Tuning a minibinder against a DUF2917 domain-containing protein

The target was a DUF2917 domain-containing protein from Actinomycetes: MTAQLVQKRQGSFVFGAAALRTGWTWRRAQIRVGERIWAVEPTGRHRIGVTAHAGNSPAVRLHPQQSHVPGPGGPVSWRCWHRGAELTRDDGRIRLEISAFARGPVRVDVTGDWPDLDLVVLTAVFALMTRRRHRTLIIAAIAAATR

The starting design was a 68-residue minibinder: MNIRTPAELQDYLVEHEGNFSPAFARVLLDFDRDEGEELDRLQESGDPADAREADRIFRALLRKLERQ

The predicted pose of the binder on its target:
């Protein structure tokens, strides 16, 4: 399945039955699916990981060293690069690619069956966008230091 | 500069990220450190008064950036 996700306003994406909402800094977000709300936060140095949780346990964790998604407990691998990210397991893949333009669409390609797909995809979108925001700040820090 | 909204500023930052002057970069960094979370809170609030305050804070950022 292939989809194009459009950011209608800063920090707002919709995918399937789920909606992502965040602020200017991309430091945290909420994903709403029906009546359920997940808090989404970056983790680790340089926002290398992201969790989506309700209550005390993460429902989604995307991290290069250890990742978790809802459903059967097989191995899941997450990696992220400049304009894309990929979540992989034996029987499926979720791949995201962002436009060079900040307001451009996010392309999402999904193979296999993923429980709570809407939540997983939007968590991955946040992971990409929060990392892009962080990279802009690092570039600004380098520029500021060049006095 | 024809930037009026946070989304437009984000587009500008992504487009020009290799060309930030030191002064421009410093204003951006200071704002993110000092005002970013408050702006997020106001934008997420849903209250019209908070939306007006968010706009005021954002426009002040734009004025600082334009002076660089």

All structures and binding outcomes here were computed predictions, not measurements.

The first trial made the binder substitution L29->E, and the predicted call was far worse binding. In the binder's second helix, L29 had rested against target A140 and A141. With glutamate, the binder could not be placed reliably, probably because two alanines offer nothing to offset a buried charge.

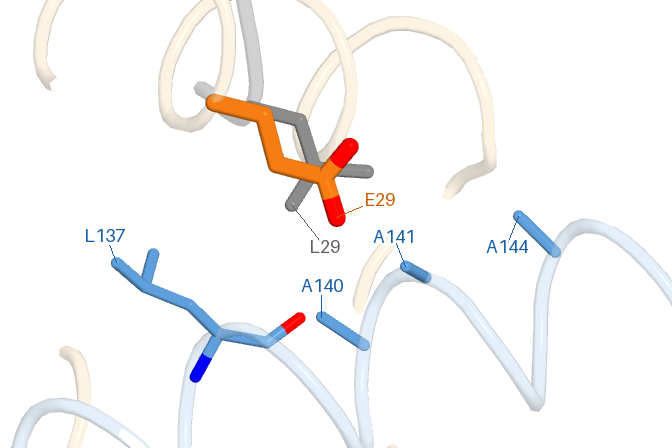
L29->E beside target L137, A140, A141 and A144, with the old side chain in gray, the new one in orange and target residues in blue. Only one of the repeated predictions is pictured each time, with dashes for its possible hydrogen bonds; the text counts only contacts that most of the models share.

With A25->L, predicted binding weakened sharply. Binder A25, a helical turn from L29, had nestled among target A140, A143 and A144, and the variant had no clear binding position. Leucine likely held apart surfaces that a methyl group allowed to meet.

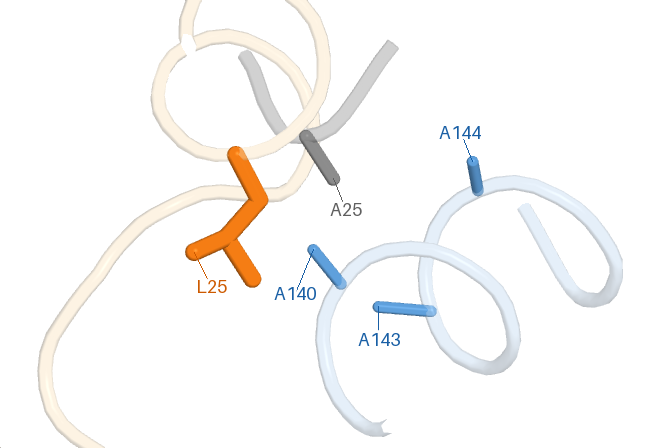
A25->L beside target A140, A143 and A144.

It seemed that F20->V + E37->Y left predicted affinity much lower. The binder's loop residue F20 had covered target T136, I139 and A140, whereas valine only grazed target A143. Tyrosine still lay against target R27 but could not keep the glutamate's salt bridge to it. Either loss could have mattered.

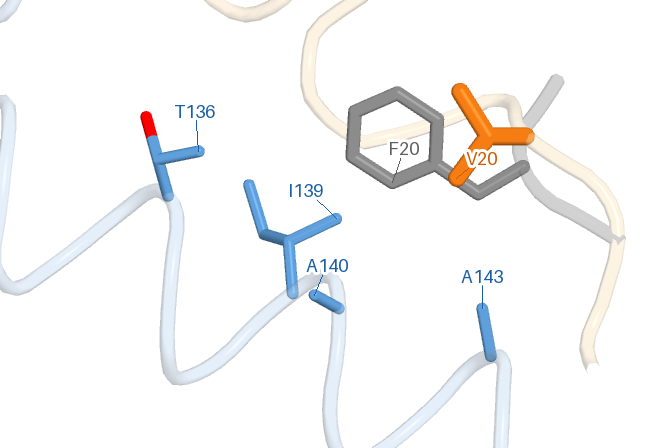
F20->V beside target T136, I139, A140 and A143.

If Q10->M + L29->F was made, binding was expected to be far poorer. Methionine removed the first-helix amide that had hydrogen-bonded to target R133, while phenylalanine brought a bulky ring to the spot facing target A140 and A141. No dependable complex emerged to show which did the harm.

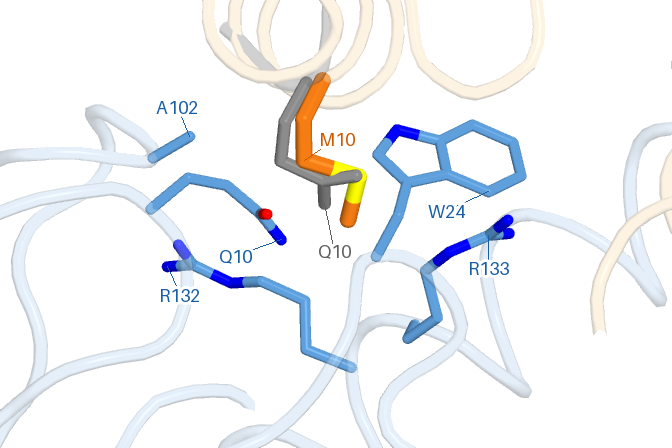
Binder Q10->M near target W24, A102, R132 and R133.

When L9->V + L39->K + D40->K + Q43->E was introduced into the working design, still the starting sequence, modelled binding was greatly weakened. Binder L9 and L39 had lain against target W24, D40 had hydrogen-bonded to target W24 and T25, and Q43 to the W24 backbone. The variant's placement was uncertain, but lysine seems a poor stand-in for either a greasy contact or a hydrogen-bond acceptor.

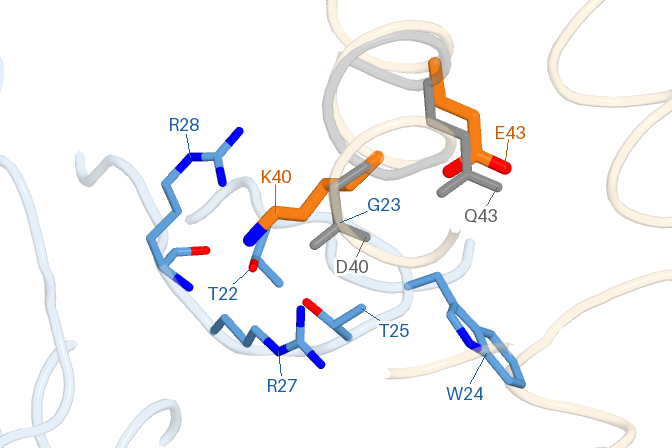
D40->K + Q43->E laid onto the earlier design's pose, near target G23, W24, T25 and R28.

For L9->Q + Q10->I + F20->I + D40->G, the predicted call was far worse binding. These substitutions altered the binder's partners for target W24, R133 and the T136 to A140 patch all at once, and glycine had no side chain to bond with target T25. No convincing arrangement was found.

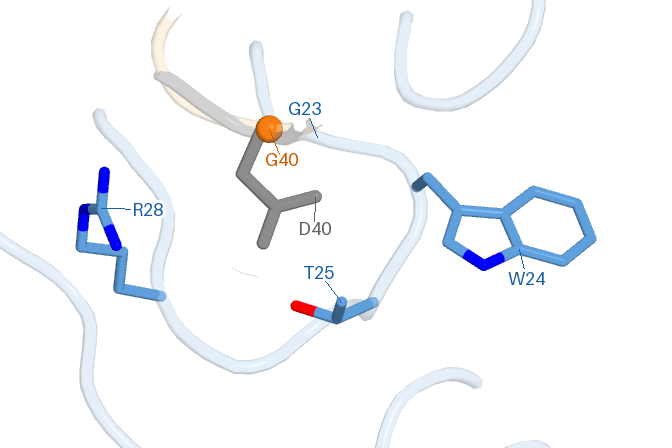
D40->G laid onto the earlier design's pose, near target G23, W24, T25 and R28.

With A7->S + P22->I, predicted binding weakened. Binder A7 had leaned on target R103, while serine only brushed target K8 and F13. Position 22 skimmed target A143, A144 and T146 as either residue. Binder E17 gained a hydrogen bond to target T136 and binder E44 lost one to target G23, so the contacts gave no clear cause.

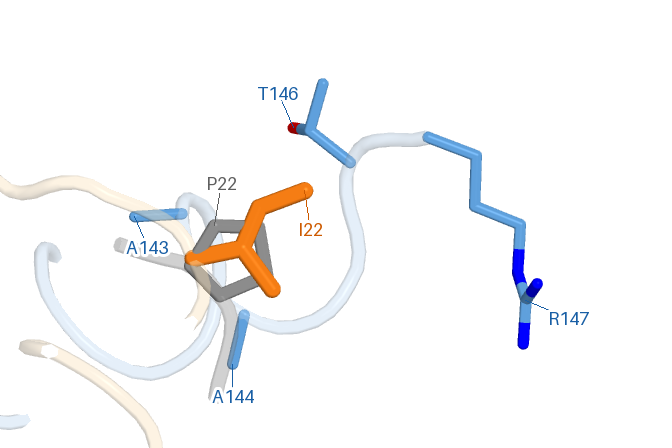
P22->I beside target A143, A144, T146 and R147.

A7->Q appeared to leave computed affinity higher. This first-helix position traded target R103 for target F13, plausibly thanks to glutamine's longer reach. Binder Q10 settled against target R133, binder F58 met target W24, and binder E37 formed a salt bridge with target R28. The binder gave up D11's salt bridge to target R103 and E44's hydrogen bond to target G23. This variant became the working design.

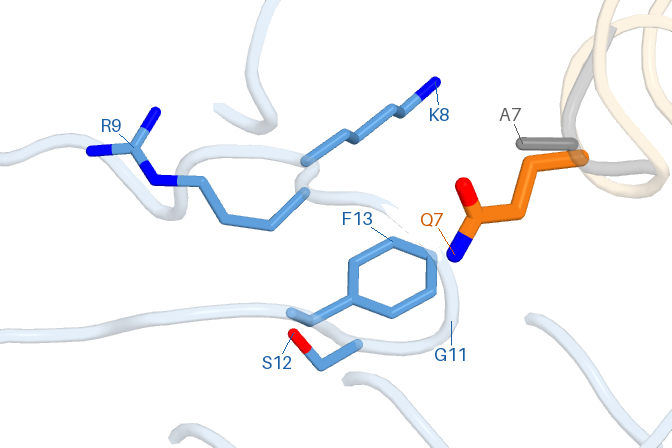
A7->Q near target K8, G11, S12 and F13, with the old binder laid onto the new pose.

If D11->R + A25->S + D32->G + D40->M was made, binding was predicted to be much poorer. Binder D11 and D32 had formed salt bridges with target K8 and R27, respectively, and binder D40 had held the backbone of target W24 and T25. Stripping these acids from beside a basic surface may explain why the variant had no settled position.

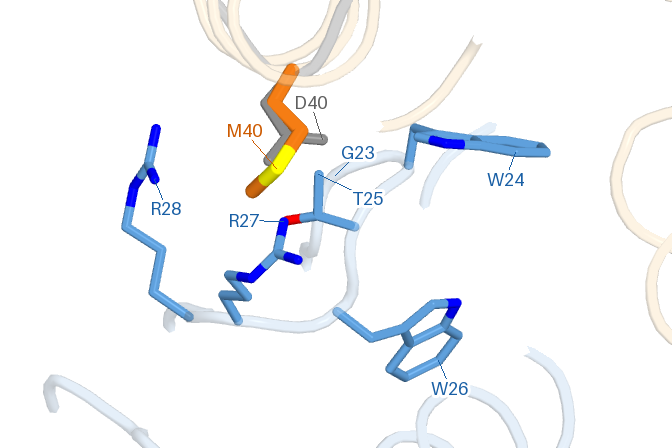
D40->M laid onto the earlier design's pose, near target G23, W24, T25 and R27.

When R4->K + V14->A + A25->G + Q43->E was introduced, predicted binding was essentially unchanged. Position 4 had no lasting contact either way, and E43 kept glutamine's hydrogen bonds to target R21 and W24. The smaller residues loosened their hold, A14 on target H82 and R132 and G25 on the target's alanines. Binder L28 moved against target A140, perhaps compensating, and binder Q10 switched hydrogen-bond partners. None of the substitutions was kept.

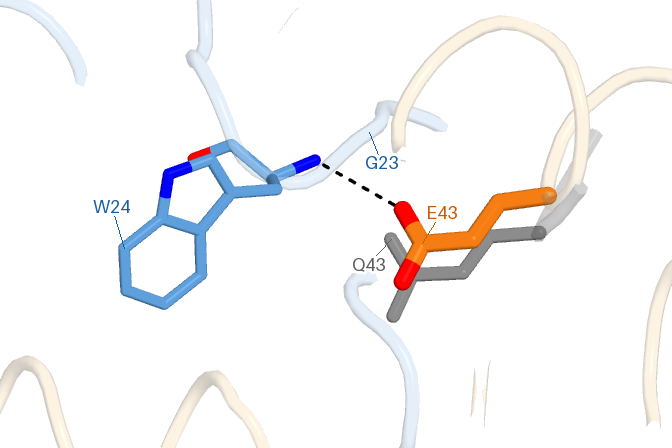
Q43->E beside target G23 and W24.

For Q43->H, the predicted call was far worse binding. Glutamine, in the second helix, had hydrogen-bonded to target R21 and the W24 backbone, while histidine made no persistent contact. Its ring may have fitted this spot less well than flexible glutamine or glutamate.

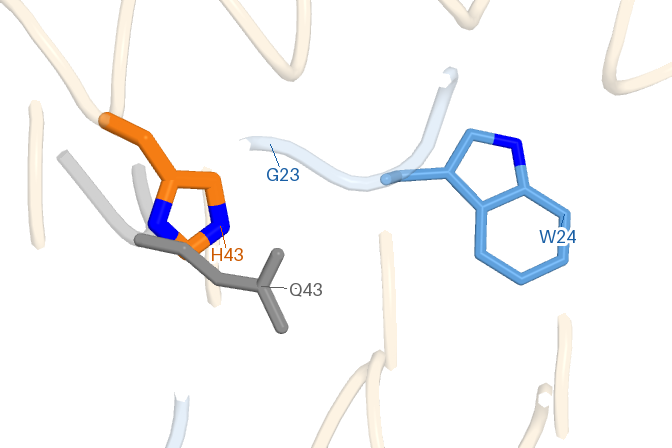
Q43->H beside target G23 and W24.

With D11->A + L28->I + D32->P + L39->A, modelled binding fell steeply. The binder lost the acids that paired with target K8 and R27 and the leucine beside target W24, while its L28 had only skimmed target A140. Proline may also have distorted the second helix, though the complex was too uncertain to tell.

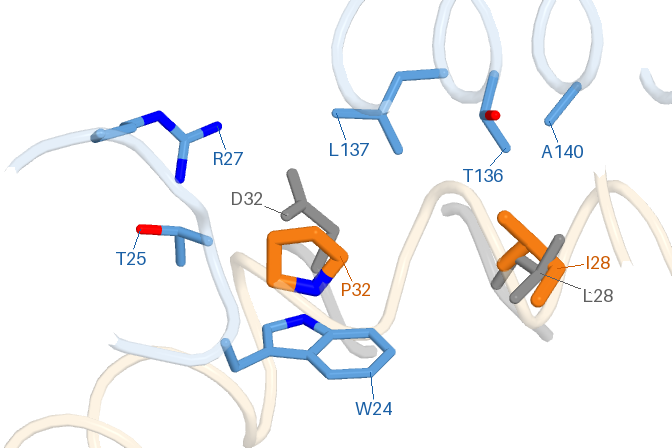
L28->I + D32->P laid onto the earlier design's pose, near target W24, R27, L137 and A140.

It seemed that Q10->N + V14->E + E15->D + E17->V left predicted affinity higher. The shorter N10 kept a hydrogen bond to target R133 but dropped those to R132 and T136. E14 replaced a nonpolar contact with a salt bridge to target R132, and D15 bonded to the backbone of target A102, where E15 had lacked a stable partner. In the loop, V17 gave up a salt bridge to target R135 and lay against target T136 and I139.

Elsewhere, binder L29 gained target L137, while binder Q7, L13 and F20 slipped off target F13, T136 and I139, respectively. An acid facing arginine and a valine facing a mostly nonpolar patch both make chemical sense, but no substitution could be credited alone. All four entered the working design.

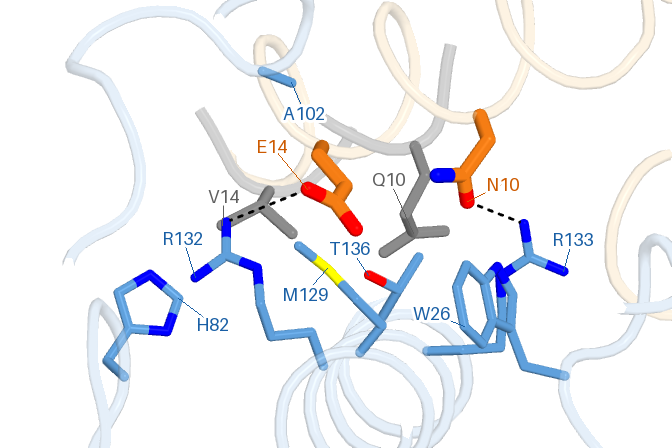
Q10->N + V14->E near target H82, A102, R132, R133 and T136.

If L29->F + E44->G was made, binding was expected to be far poorer. Leucine had spanned target L137, A140 and A141, but phenylalanine kept only A141, and binder F20 also lost target A140. Glycine erased a salt bridge to target R28. Poorer fit and lost charge pairing could both have contributed.

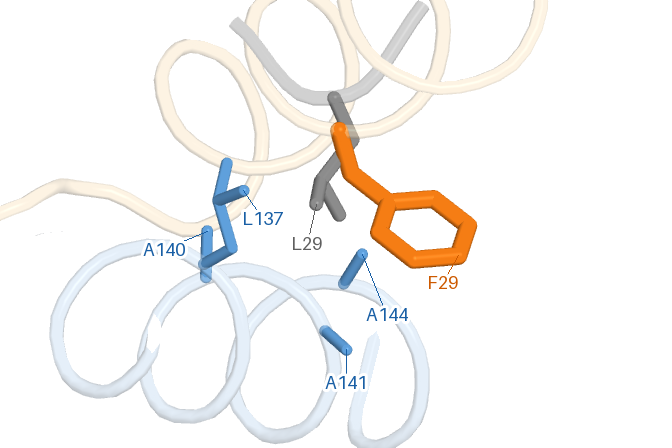
L29->F beside target L137, A140, A141 and A144.

When N10->Y + A25->L went into the working design, predicted binding was greatly weakened. Tyrosine exchanged the hydrogen bond to target R133 for one to the W24 backbone and lay against target W24, R133 and L137. Leucine still met target A140, A143 and A144. However, binder V17 lost target T136, and binder F20 lost both T136 and A140, suggesting that the added bulk pried the loop away.

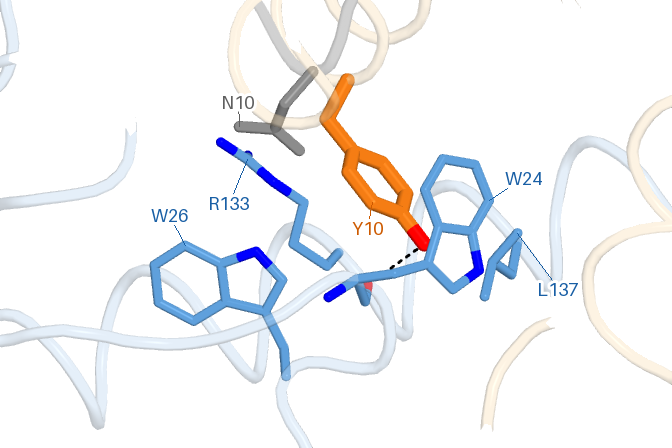
N10->Y beside target W24, W26, R133 and L137.

For L13->F + R26->P + L29->F + Q43->D, the computed call was far worse binding. Position 13 lost target W24, proline lost arginine's faint contact with target A144, and D43 only grazed target R21. F29 kept leucine's partners, but binder L9, V17 and A25 lost target W24, I139 and A143, respectively. A proline-strained second helix was one possible cause.

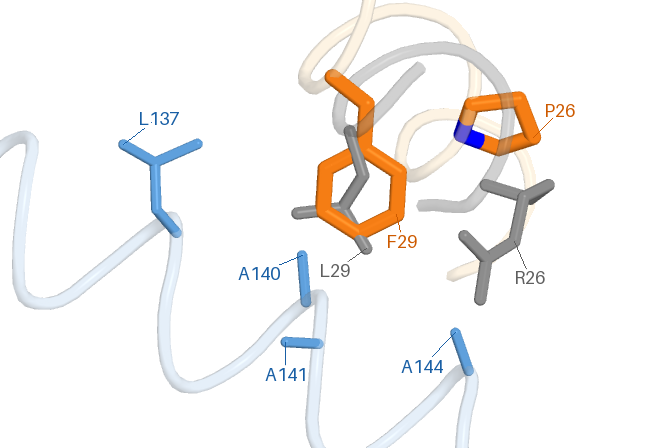
R26->P + L29->F near target L137, A140, A141 and A144.

F20->E appeared to leave predicted affinity much lower. The ring had covered target T136 and A140, while glutamate scarcely reached target A143. New polar contacts elsewhere did not make up the difference. As with valine earlier, the likely lesson was that this patch favors a large hydrophobic side chain.

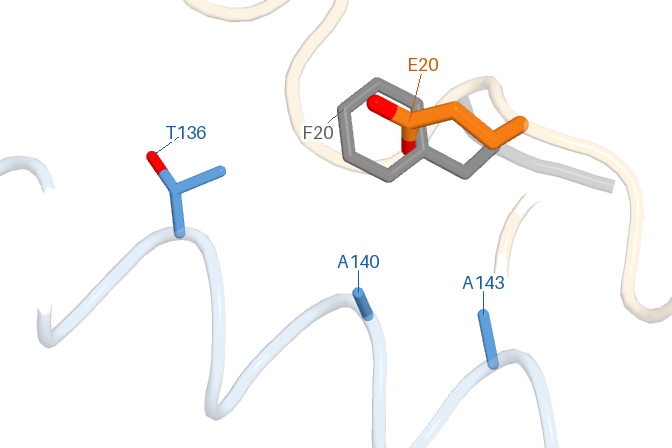
F20->E beside target T136, A140 and A143.

If I3->A + Q43->R was made, binding was predicted to be better. Position 3 had no regular target contact before or after, and position 43 went from brushing target G23 and W24 to brushing W24 alone, so neither explained the gain directly. Elsewhere, binder N10 added a hydrogen bond to the target W24 backbone and binder D32 a salt bridge to target R133. Both substitutions were carried forward.

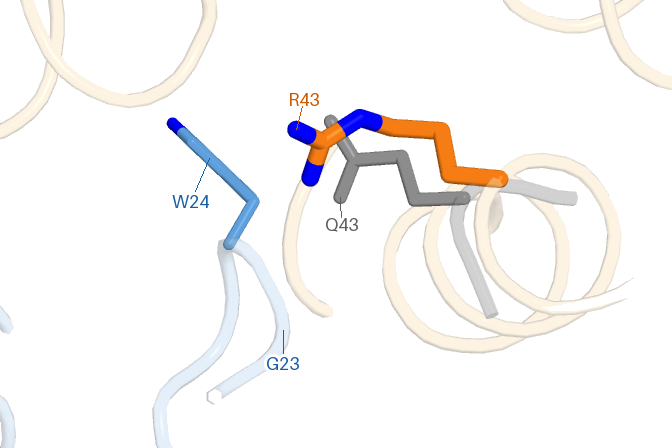
Q43->R beside target G23 and W24.

When D15->K + V17->R + A25->I + D32->Q was introduced, modelled binding was severely weakened. Positive charges replaced the residues touching target F101 and A102 and target T136 and I139. Isoleucine added bulk opposite the target's alanines, and glutamine removed the charge that paired with target R27 and R133. Any of these might explain why no credible complex formed.

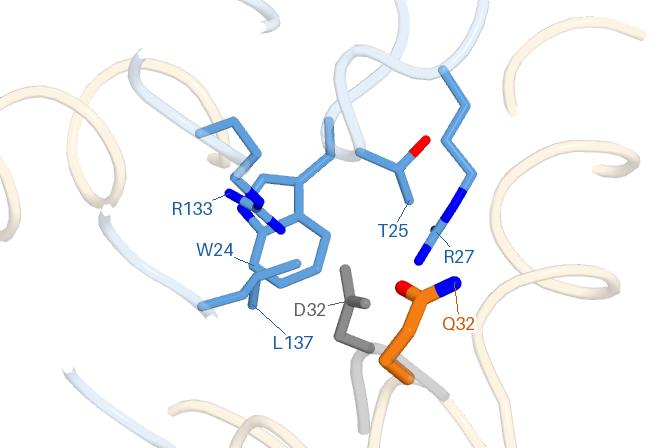
D32->Q laid onto the earlier design's pose, near target W24, R27, R133 and L137.

The best design overall carried I3->A + A7->Q + Q10->N + V14->E + E15->D + E17->V + Q43->R and was predicted to bind far better than the start, with a confidently modelled interface.

Its sequence was: MNARTPQELNDYLEDHVGNFSPAFARVLLDFDRDEGEELDRLRESGDPADAREADRIFRALLRKLERQ

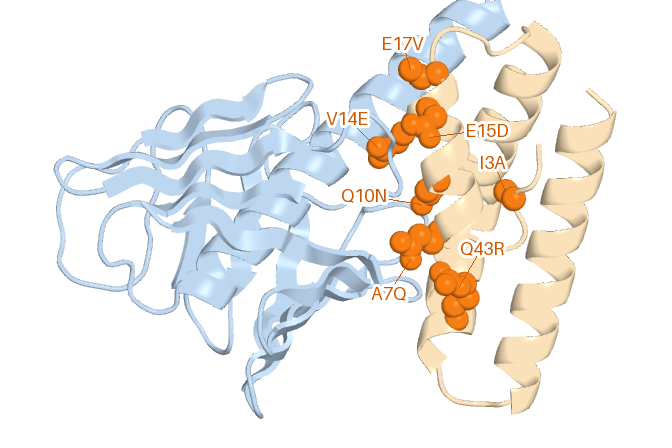
The final complex, with the target in pale blue, the binder in pale orange and side chains that differ from the start as orange spheres.

Against the target helix from T136 to A144, the predictions favored a snug nonpolar fit: phenylalanine at binder position 20, a tiny residue at 25 and leucine at 29, with valine at 17 alongside. Single substitutions argued against a negative charge at 20 or 29 and against bulk at 25. Phenylalanine at 29 also fared badly, though it was never tried alone.

Around target W24, the favored design kept a hydrophobic lining of binder P6, L9, L28, F31 and L39, with binder N10 and D40 hydrogen-bonding to the target's backbone. Glutamine at binder position 7 was the only gain isolated by a single substitution, and position 43 accepted long, flexible polar residues but not histidine.

The predictions also favored acids opposite the target's basic residues: binder D11 with target K8, E14 with target R132, D32 with target R27 and R133, and E44 with target R28. Every variant that removed D11, D32, D40 or E44, or put a new proline in the second helix, was predicted to bind far worse. Those changes always came with others, but the safer course against this target was to keep the acids, the helices and the close nonpolar fit intact.